# Tuning a nanobody against a DUF4404 domain-containing protein

The target, a DUF4404 domain-containing protein or one domain of it: MQESINSVIDTVTSQLDDSPMKDLLSSALKSCADERMSELEMLLMAKKQGQLSEDEFQLELDRERLLVEAEMLTWQIAAKADVQKVVNKTFHALAKTIL

The starting nanobody: EVQLVESGGGLVQPGRSLTLSCAASGFTVSDYFMGWYRQAPGKQRELVAAIYSGKIIYADSVKGRFTISRDNAKNSIYLQMNSLRPEDTALYYCARGEVIDGETTFVWGQGTQVTVSS

Folding the sequences together gives this model.
């Protein structure tokens, strides 16, 4: 079963309390992930097709997570801890959905 | 002291355009996250568009139809709304956001009503 990256973002951010910050974090995360969409899709496909070991996949996914986190922080829209929490949960969920 | 005043709302037919304005006083708009939110009856307030430091975000539902802009000389932000749909009917709020003590804090205007109907 394939799940879109935006669907994962929606699922993760839906777990936050309703607030103006929730929509902002969701939209910013989608924007940042969209800039990386080709790389993320290729990485997920490579893992699905057996072209990466679990360790190689986790390393590459962690690099993408850090790039998204850094871009999110340039927005200065939320405290670092809130940004890290949402980004970490999203990438953790992405790692799970390909299996 | 800090004030946001929205204007430009009204009743329009589907497919038409409106431009919303938000005049800010008591602070400089280019120093802050600025955005447009909307709230339809019975729904939660939702992000429409935001601008900060040369970066712009749009909600999926308005991407390609709405454009946010900033005029630093007039200390104002704008929302150009094209191809309006009945679903765009809402009270539109201008917002300023910032992080204070680890929390995101918003300042809101009173809102301007946009109604899209035949």
């Amino acid at each position: 079963m394939q799940e879109s990256i935006n669907s994962v973002i929606d699922t993760v951010t839906s777990q936050l309390d309703d607030s103006p910050m929730k929509d902002l974090l969701s939209s910013a995360l989608k924007s940042c992930a969209d800039e990386r969409m080709s790389e993320l899709e290729m990485l997920l496909m490579a893992k699905k097709q057996g072209q990466l070991s679990e360790d190689e996949f986790q390393l590459e996914l962690d690099r993408e997570r850090l790039l998204v986190e850094a871009e999110m922080l340039t927005w200065q829209i939320a405290a670092k801890a809130d940004v890290q929490k949402v980004v970490n949960k999203t990438f953790h969920a992405l790692a799970k959905t390909i299996l | 002291e800090v004030q946001l005043v929205e204007s430009g709302g009204g009743l329009v037919q589907p497919g038409r355009s409106l431009t919303l304005s938000c005049a800010a006083s008591g602070f400089t708009v280019s120093d802050y996250f600025m955005g447009w939110y909307r709230q339809a009856p019975g729904k939660q307030r939702e992000l429409v568009a935001a601008i900060y430091s040369g970066k712009i975000i749009y909600a999926d539902s308005v991407k390609g139809r709405f454009t946010i802009s900033r005029d630093n000389a007039k200390n104002s932000i704008y929302l150009q709304m094209n191809s309006l749909r009945p679903e765009d009917t809402a009270l539109y709020y201008c917002a300023r956001g910032e992080v204070i003590d680890g929390e995101t804090t918003f300042v809101w205007g009173q809102g301007t009503q946009v109604t899209v109907s035949s």

The site is largely helical. One stretch of the target presents nonpolar Pro20, Met21 and Leu24, while another presents Glu71, Thr74 and Trp75 before running into a loop from Gln76 to Ala79. The nanobody meets this surface with its three binding loops (CDRs) and its framework. Numbering is sequential along each chain and follows no antibody scheme.

All structures and outcomes here are computed, and none is measured. Each round alters the current lead, the best design so far.

## Around target Pro20 and Trp75

Round 1 tries A50M/K55H/F106L. Binder Ala50 has no steady partner, Phe106 rests on target Pro20, and binder Lys55 forms a salt bridge, a hydrogen bond and a nonpolar contact with target Glu71, Thr74 and Trp75, respectively. The variant is predicted to bind much more weakly. No reliable complex emerges, and the blame cannot be assigned to one change.

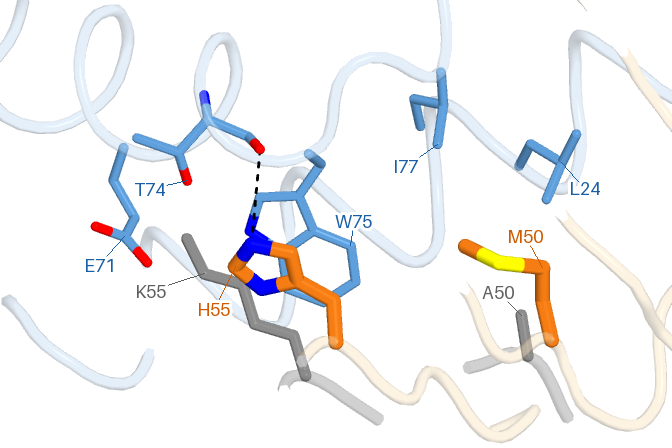
K55H and A50M near target Leu24, Glu71 and Trp75, with old side chains gray, new ones orange and target residues blue. In every panel, a dashed line is a polar contact in that particular model; only those that persist from model to model count as bonds in the text.

Round 2 makes F106R alone, replacing the ring that lies on target Pro20. This is predicted to destabilize the complex severely. The binder can no longer be placed with confidence, probably because charged arginine is a poor cover for proline's hydrocarbon ring.

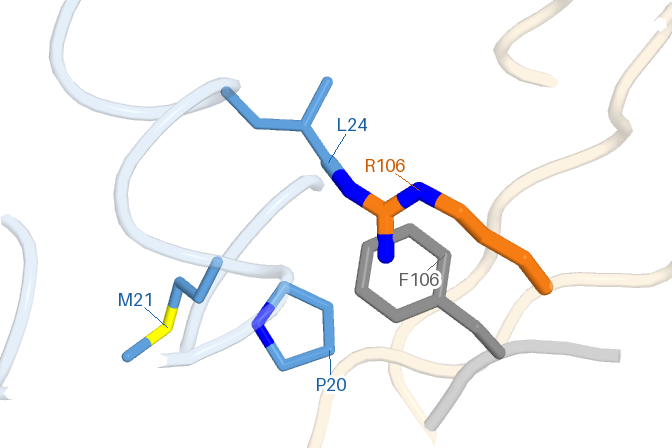
F106R beside target Pro20, Met21 and Leu24.

In round 3, K55F/V99F replaces the lysine paired with target Glu71 and the valine touching target Ala78. Predicted binding is far weaker, with no dependable structure. A lost charge pair or crowding at the target's loop could be responsible.

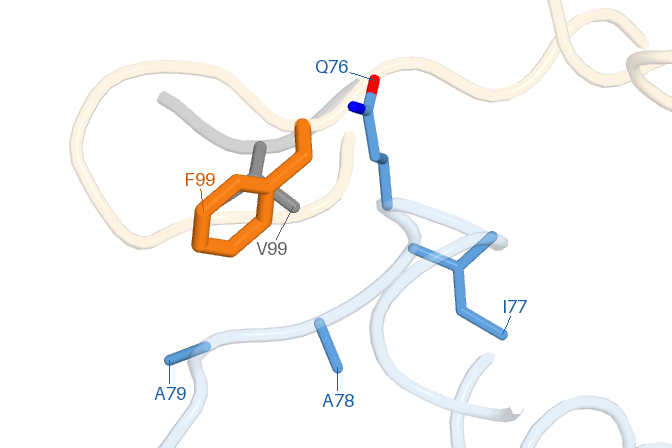
V99F along the target loop from Gln76 to Ala79.

## The CDRs around target Trp75 and Ile77

Round 4 introduces I56T/G97T. Binder Ile56 only grazes target Trp75, and binder Gly97 has no lasting contact. The design is predicted to bind more tightly and becomes the current lead. Its Thr56 brushes target Ser31, while its Thr97 and Val99 both meet target Ile77. Binder Tyr37 and Tyr52 lose their hydrogen bonds to the target. Filling space beside the isoleucine may outweigh those losses, though neither change is tested alone.

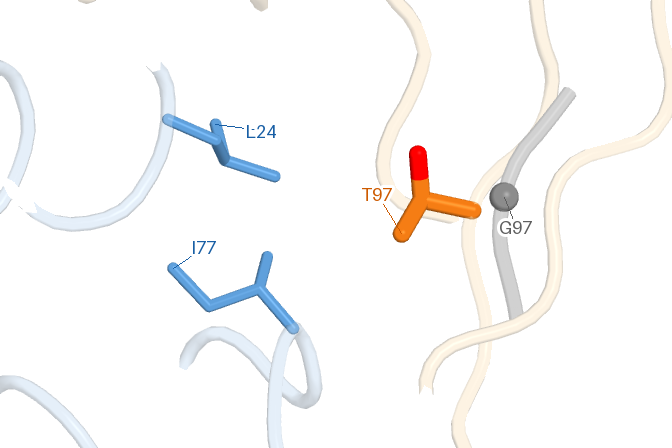
G97T with target Leu24 and Ile77.

Round 5 combines K55G/I57L/F106Y. In the current lead, Lys55 pairs with target Glu35 and Glu71, binder Ile57 lies against target Ser27, Ala28 and Trp75, and binder Phe106 covers target Pro20 and Leu24. The modelled complex is greatly destabilized, and its geometry is uncertain. Removing the salt bridges or adding a hydroxyl at a nonpolar patch are both plausible causes.

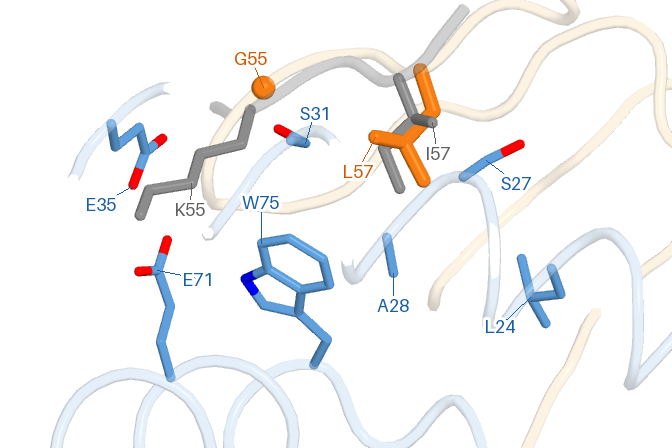
I57L and K55G among target Ser27, Ala28, Glu35, Glu71 and Trp75.

Round 6 tests Y52L/K55R, where both old side chains lean on target Trp75 and the lysine also makes its salt bridges. Predicted binding is about the same, so neither change is kept. Both new residues still contact the tryptophan. Binder Arg55 keeps target Glu71, gives up target Glu35 and hydrogen-bonds to target Thr74, apparently an even trade.

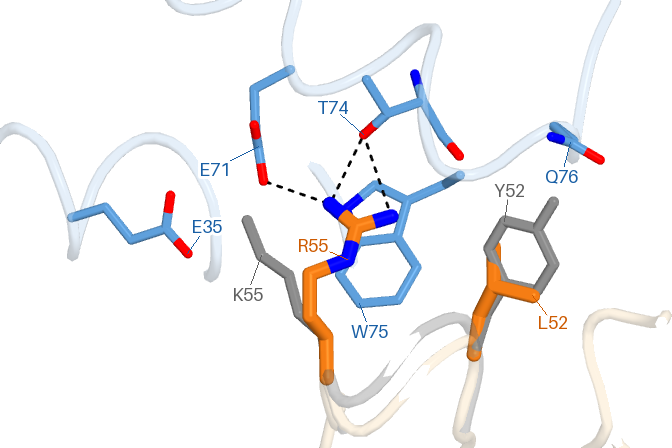
K55R and Y52L facing target Glu35, Glu71, Thr74 and Trp75.

Round 7 makes F33L in CDR1, where the phenylalanine touches target Leu24, Trp75 and Ile77. This variant is predicted to bind much more tightly and takes over as the current lead. Of those partners, Leu33 retains only target Leu24, and binder Thr97 and Val99 also release target Ile77. Elsewhere, binder Leu47, Tyr52 and Lys55 gain contacts with target Asp23, Gln76 and Thr74, respectively. The smaller side chain may let the surrounding surfaces settle together: a residue that touches more of the target does not necessarily fit better.

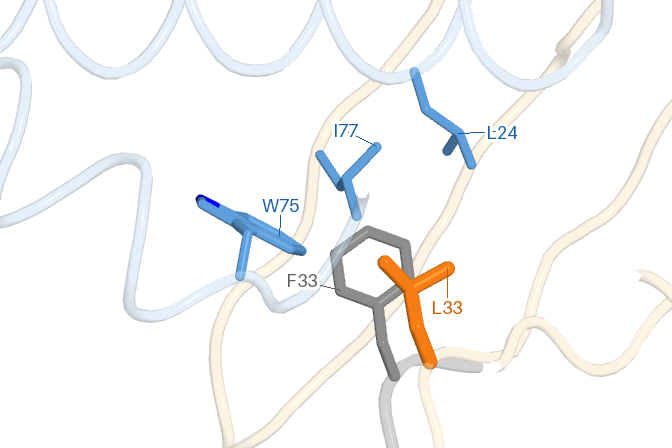
F33L among target Leu24, Trp75 and Ile77.

## CDR3 at target Met21, CDR2 at target Thr74

Round 8 brings T97M/T104M. Binder Thr97 now just skims target Leu24, while binder Thr104 touches target Met21 and hydrogen-bonds to the backbone of target Ile77. The pair is predicted to destabilize the complex greatly. Met97 adds no contact, and Met104 touches the isoleucine but loses both of threonine's interactions. Binder Leu33 and Phe106 also slip off target Leu24, suggesting that the longer side chains disturb nearby packing.

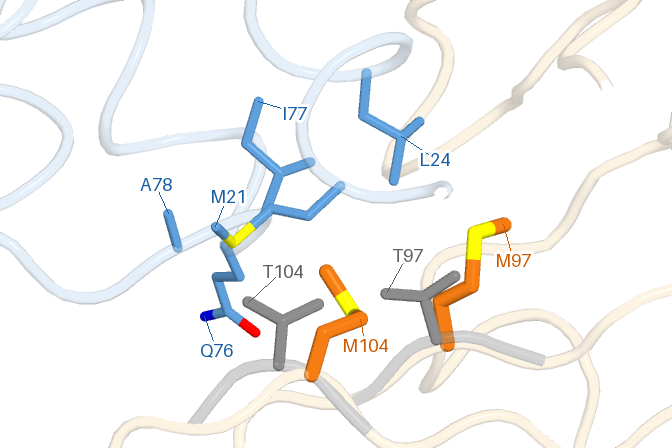
T104M and T97M near target Met21, Leu24 and Ile77.

Round 9 isolates K55R, at the lysine that engages target Glu71, Thr74 and Trp75. Computed binding is essentially unchanged, and the current lead stays. Arginine preserves these contacts and adds a hydrogen bond to the backbone of target Thr74. Either long, positive side chain seems to serve.

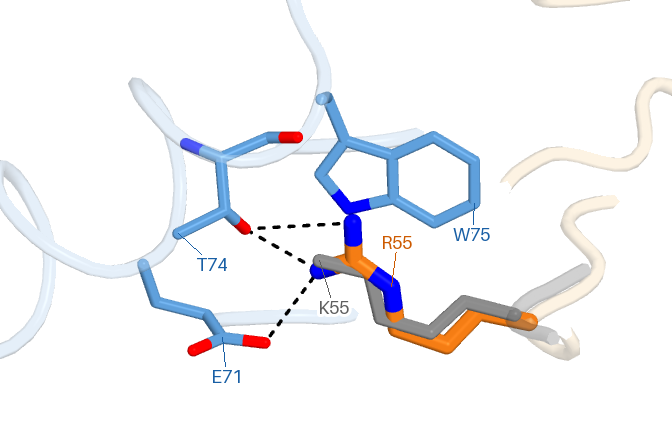
K55R with target Glu71, Thr74 and Trp75.

Round 10 tries G54D at a CDR2 glycine with no regular target partner. Predicted stability holds level, and the change is not adopted. Aspartate finds no partner either, which probably explains why its charge matters so little.

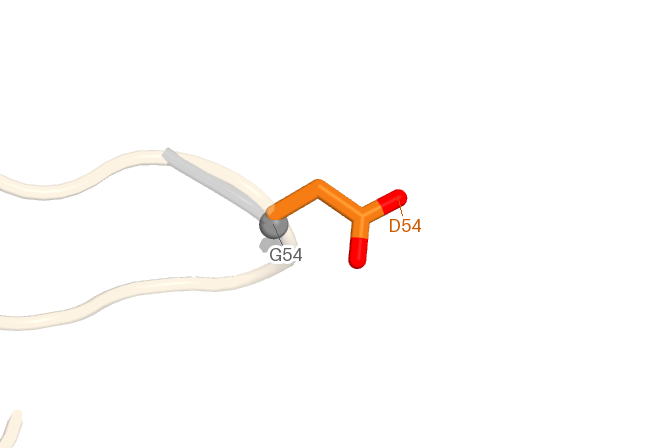
G54D, with no target residue near enough to draw.

## Across the helices and the adjoining loop

Round 11 applies T56R/V99F/F106I. The old threonine lightly touches target Trp75, the valine meets target Ala78, and the phenylalanine spans target Pro20 and Leu24. Much weaker binding is predicted. Phe99 spreads over target Ile77, Ala78 and Ala79, while binder Arg56 stays peripheral. Binder Ile106 fails to reach target Leu24, and binder Thr104 loses target Met21. Broader loop contact apparently cannot repay thinner coverage of the helix.

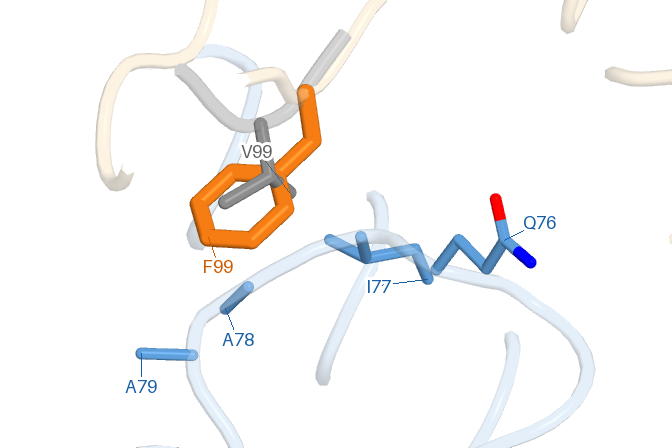
V99F beside target Ile77, Ala78 and Ala79.

Round 12 tests L33Y/G102V/F106V. Leu33 and Phe106 share target Leu24, and binder Gly102 sits at the fringe of target Ala79 and Asp82. This design is predicted to bind far more weakly. Its Tyr33 contacts target Trp75 and Ile77, hydrogen-bonding to the tryptophan's backbone. Binder Val102 has no steady contact, and Val106 keeps only target Pro20. Withdrawing both side chains from target Leu24 may be costly, even though binder Ile57 now reaches it.

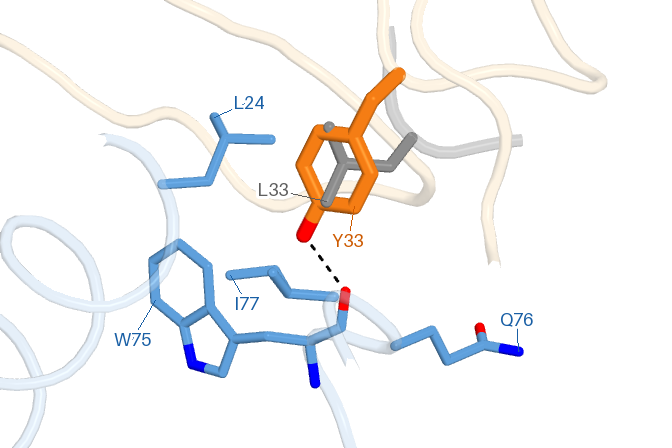
L33Y near target Leu24, Trp75 and Ile77.

Round 13 joins Y52L/K55R/I57L. All three old residues border target Trp75, and they also reach, in order, target Gln76, target Glu71 and Thr74, and target Ser27 and Ala28. The combination is predicted to stabilize the complex and becomes the current lead. The partners stay the same, but Arg55 engages target Thr74 more fully and binder Leu33 regains target Ile77. A better fit around the tryptophan is plausible. Round 6 makes I57L a tempting explanation, but it used a different lead, so credit stays with the trio.

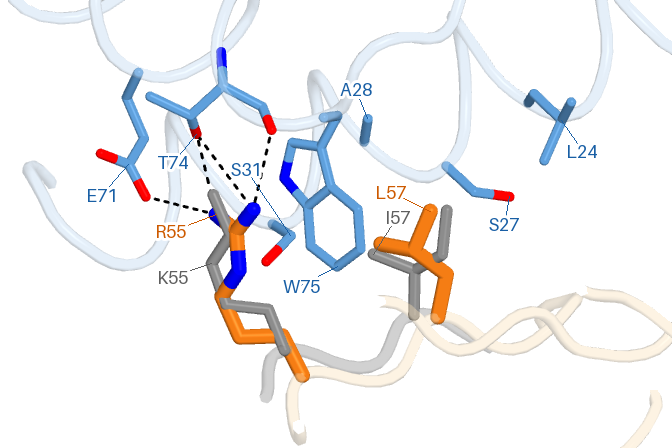
I57L and K55R with target Ser27, Ala28, Glu71, Thr74 and Trp75.

Round 14 makes R55G/L57I/F106P, altering the arginine paired with target Glu71, the leucine beside target Ala28 and Trp75, and the ring over target Pro20 and Leu24. Predicted stability drops sharply, leaving no trustworthy arrangement to inspect. Glycine cannot form the salt bridge, and proline both removes the aromatic surface and constrains the backbone, so either could contribute.

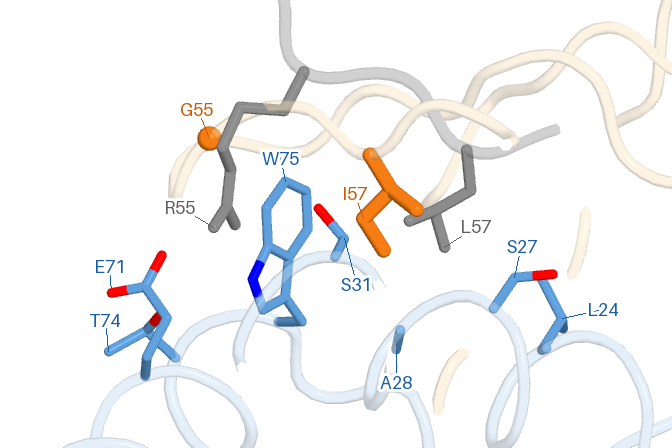
L57I and R55G near target Ala28, Glu71 and Trp75.

## The CDR3 face and its neighbours

In round 15, V99I/T104V changes the valine on target Ala78 and the threonine linking target Met21 and Ile77. The variant is predicted to bind more weakly. Its Ile99 additionally reaches target Gln76. Its Val104 keeps the methionine contact but loses the hydrogen bond, and binder Leu33 parts from target Ile77. Since valine resembles threonine in shape, the missing hydroxyl is a likely cause, although I99 could also play a part.

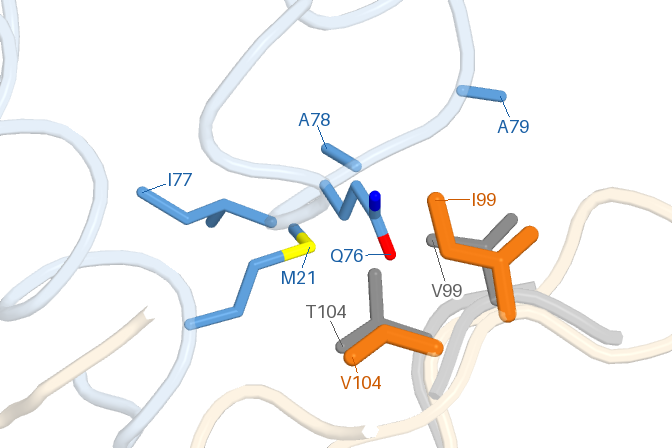
V99I and T104V with target Met21, Gln76, Ile77 and Ala78.

Round 16 tries F106K alone, at the ring covering target Pro20 and Leu24. The complex is predicted to be far less stable, and no binding mode is well defined. As with arginine, a flexible, charged side chain seems unsuited to this nonpolar patch.

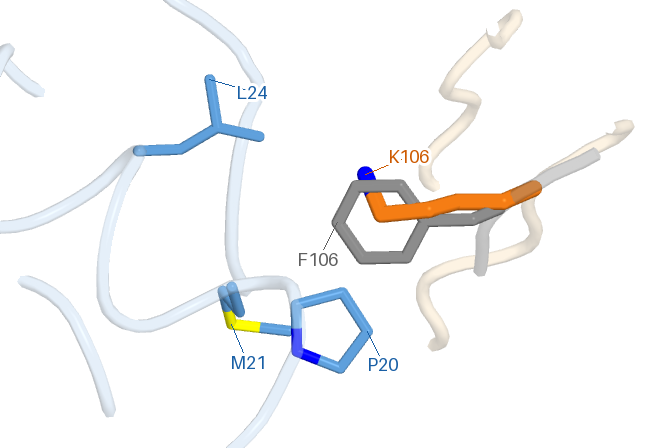
F106K facing target Pro20, Met21 and Leu24.

Round 17 introduces R55Y/F106W, replacing the arginine at target Glu71, Thr74 and Trp75 along with that same ring. The model predicts much weaker binding. Trp106 covers target Pro20, Met21 and Leu24, but binder Tyr55 retains only target Trp75. The lost salt bridge and hydrogen bonds offer the simplest explanation, though the larger ring may also fit poorly.

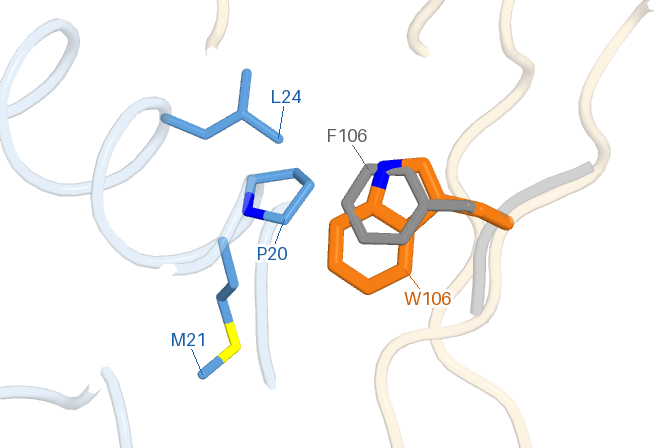
F106W over target Pro20, Met21 and Leu24.

Round 18 combines T56L/V99Y/T104F, at residues that respectively graze target Trp75, touch target Ala78, and link target Met21 and Ile77. These changes are predicted to destabilize the complex strongly. Binder Leu56 remains marginal, Tyr99 hydrogen-bonds to the backbone of target Ala79, and binder Phe104 contacts target Met21, Leu24 and Ile77. However, threonine's hydrogen bond is gone, and binder Leu33 and Leu52 lose hold of the target's loop, perhaps because the added bulk displaces it.

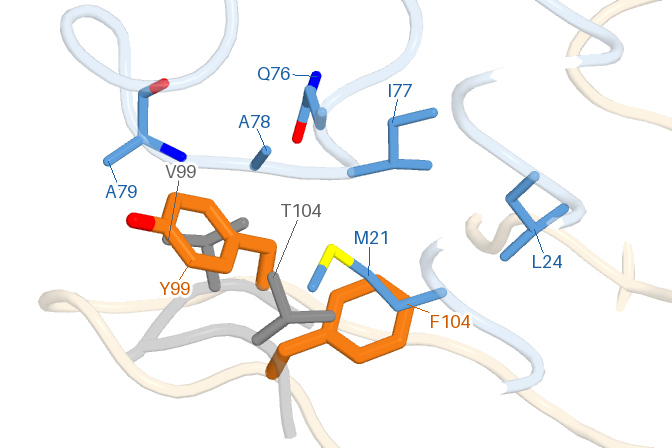
V99Y and T104F among target Met21, Leu24, Ile77 and Ala79.

## What the target wants from a binder

The best design is that of round 13, carrying F33L/Y52L/K55R/I56T/I57L/G97T. It is predicted to bind much more tightly than the starting nanobody, with a confidently modelled interface.

Its sequence: EVQLVESGGGLVQPGRSLTLSCAASGFTVSDYLMGWYRQAPGKQRELVAAILSGRTLYADSVKGRFTISRDNAKNSIYLQMNSLRPEDTALYYCARTEVIDGETTFVWGQGTQVTVSS

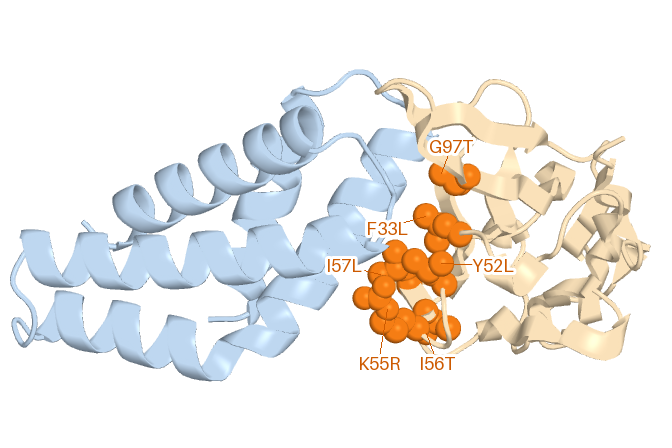
The whole final complex, with the target pale blue, the binder pale orange and the changed side chains as orange spheres.

The predictions favor nonpolar cover for target Pro20 and Leu24, supplied by binder Phe106 and Leu33. Leucine in place of phenylalanine at position 33 is the only gain traced to a single change. Around target Trp75, they favor binder leucines at 52 and 57 together with a long, positive residue at 55 that reaches target Glu71 and Thr74.

In CDR3, they favor the compact Thr97, Val99 and Thr104, the last offering a hydroxyl to the backbone of target Ile77. The framework completes the modelled interface, though these positions are never varied: binder Tyr37 and Trp108 on target Pro20, binder Leu47 on target Asp23 and Leu24, and binder Asp60 paired with target Lys30.

The predictions most clearly disfavor positive charge at binder position 106. Designs that otherwise replace Phe106, remove the charge at 55, enlarge Val99 or give up Thr104 also fare worse, although that evidence comes only from combined changes.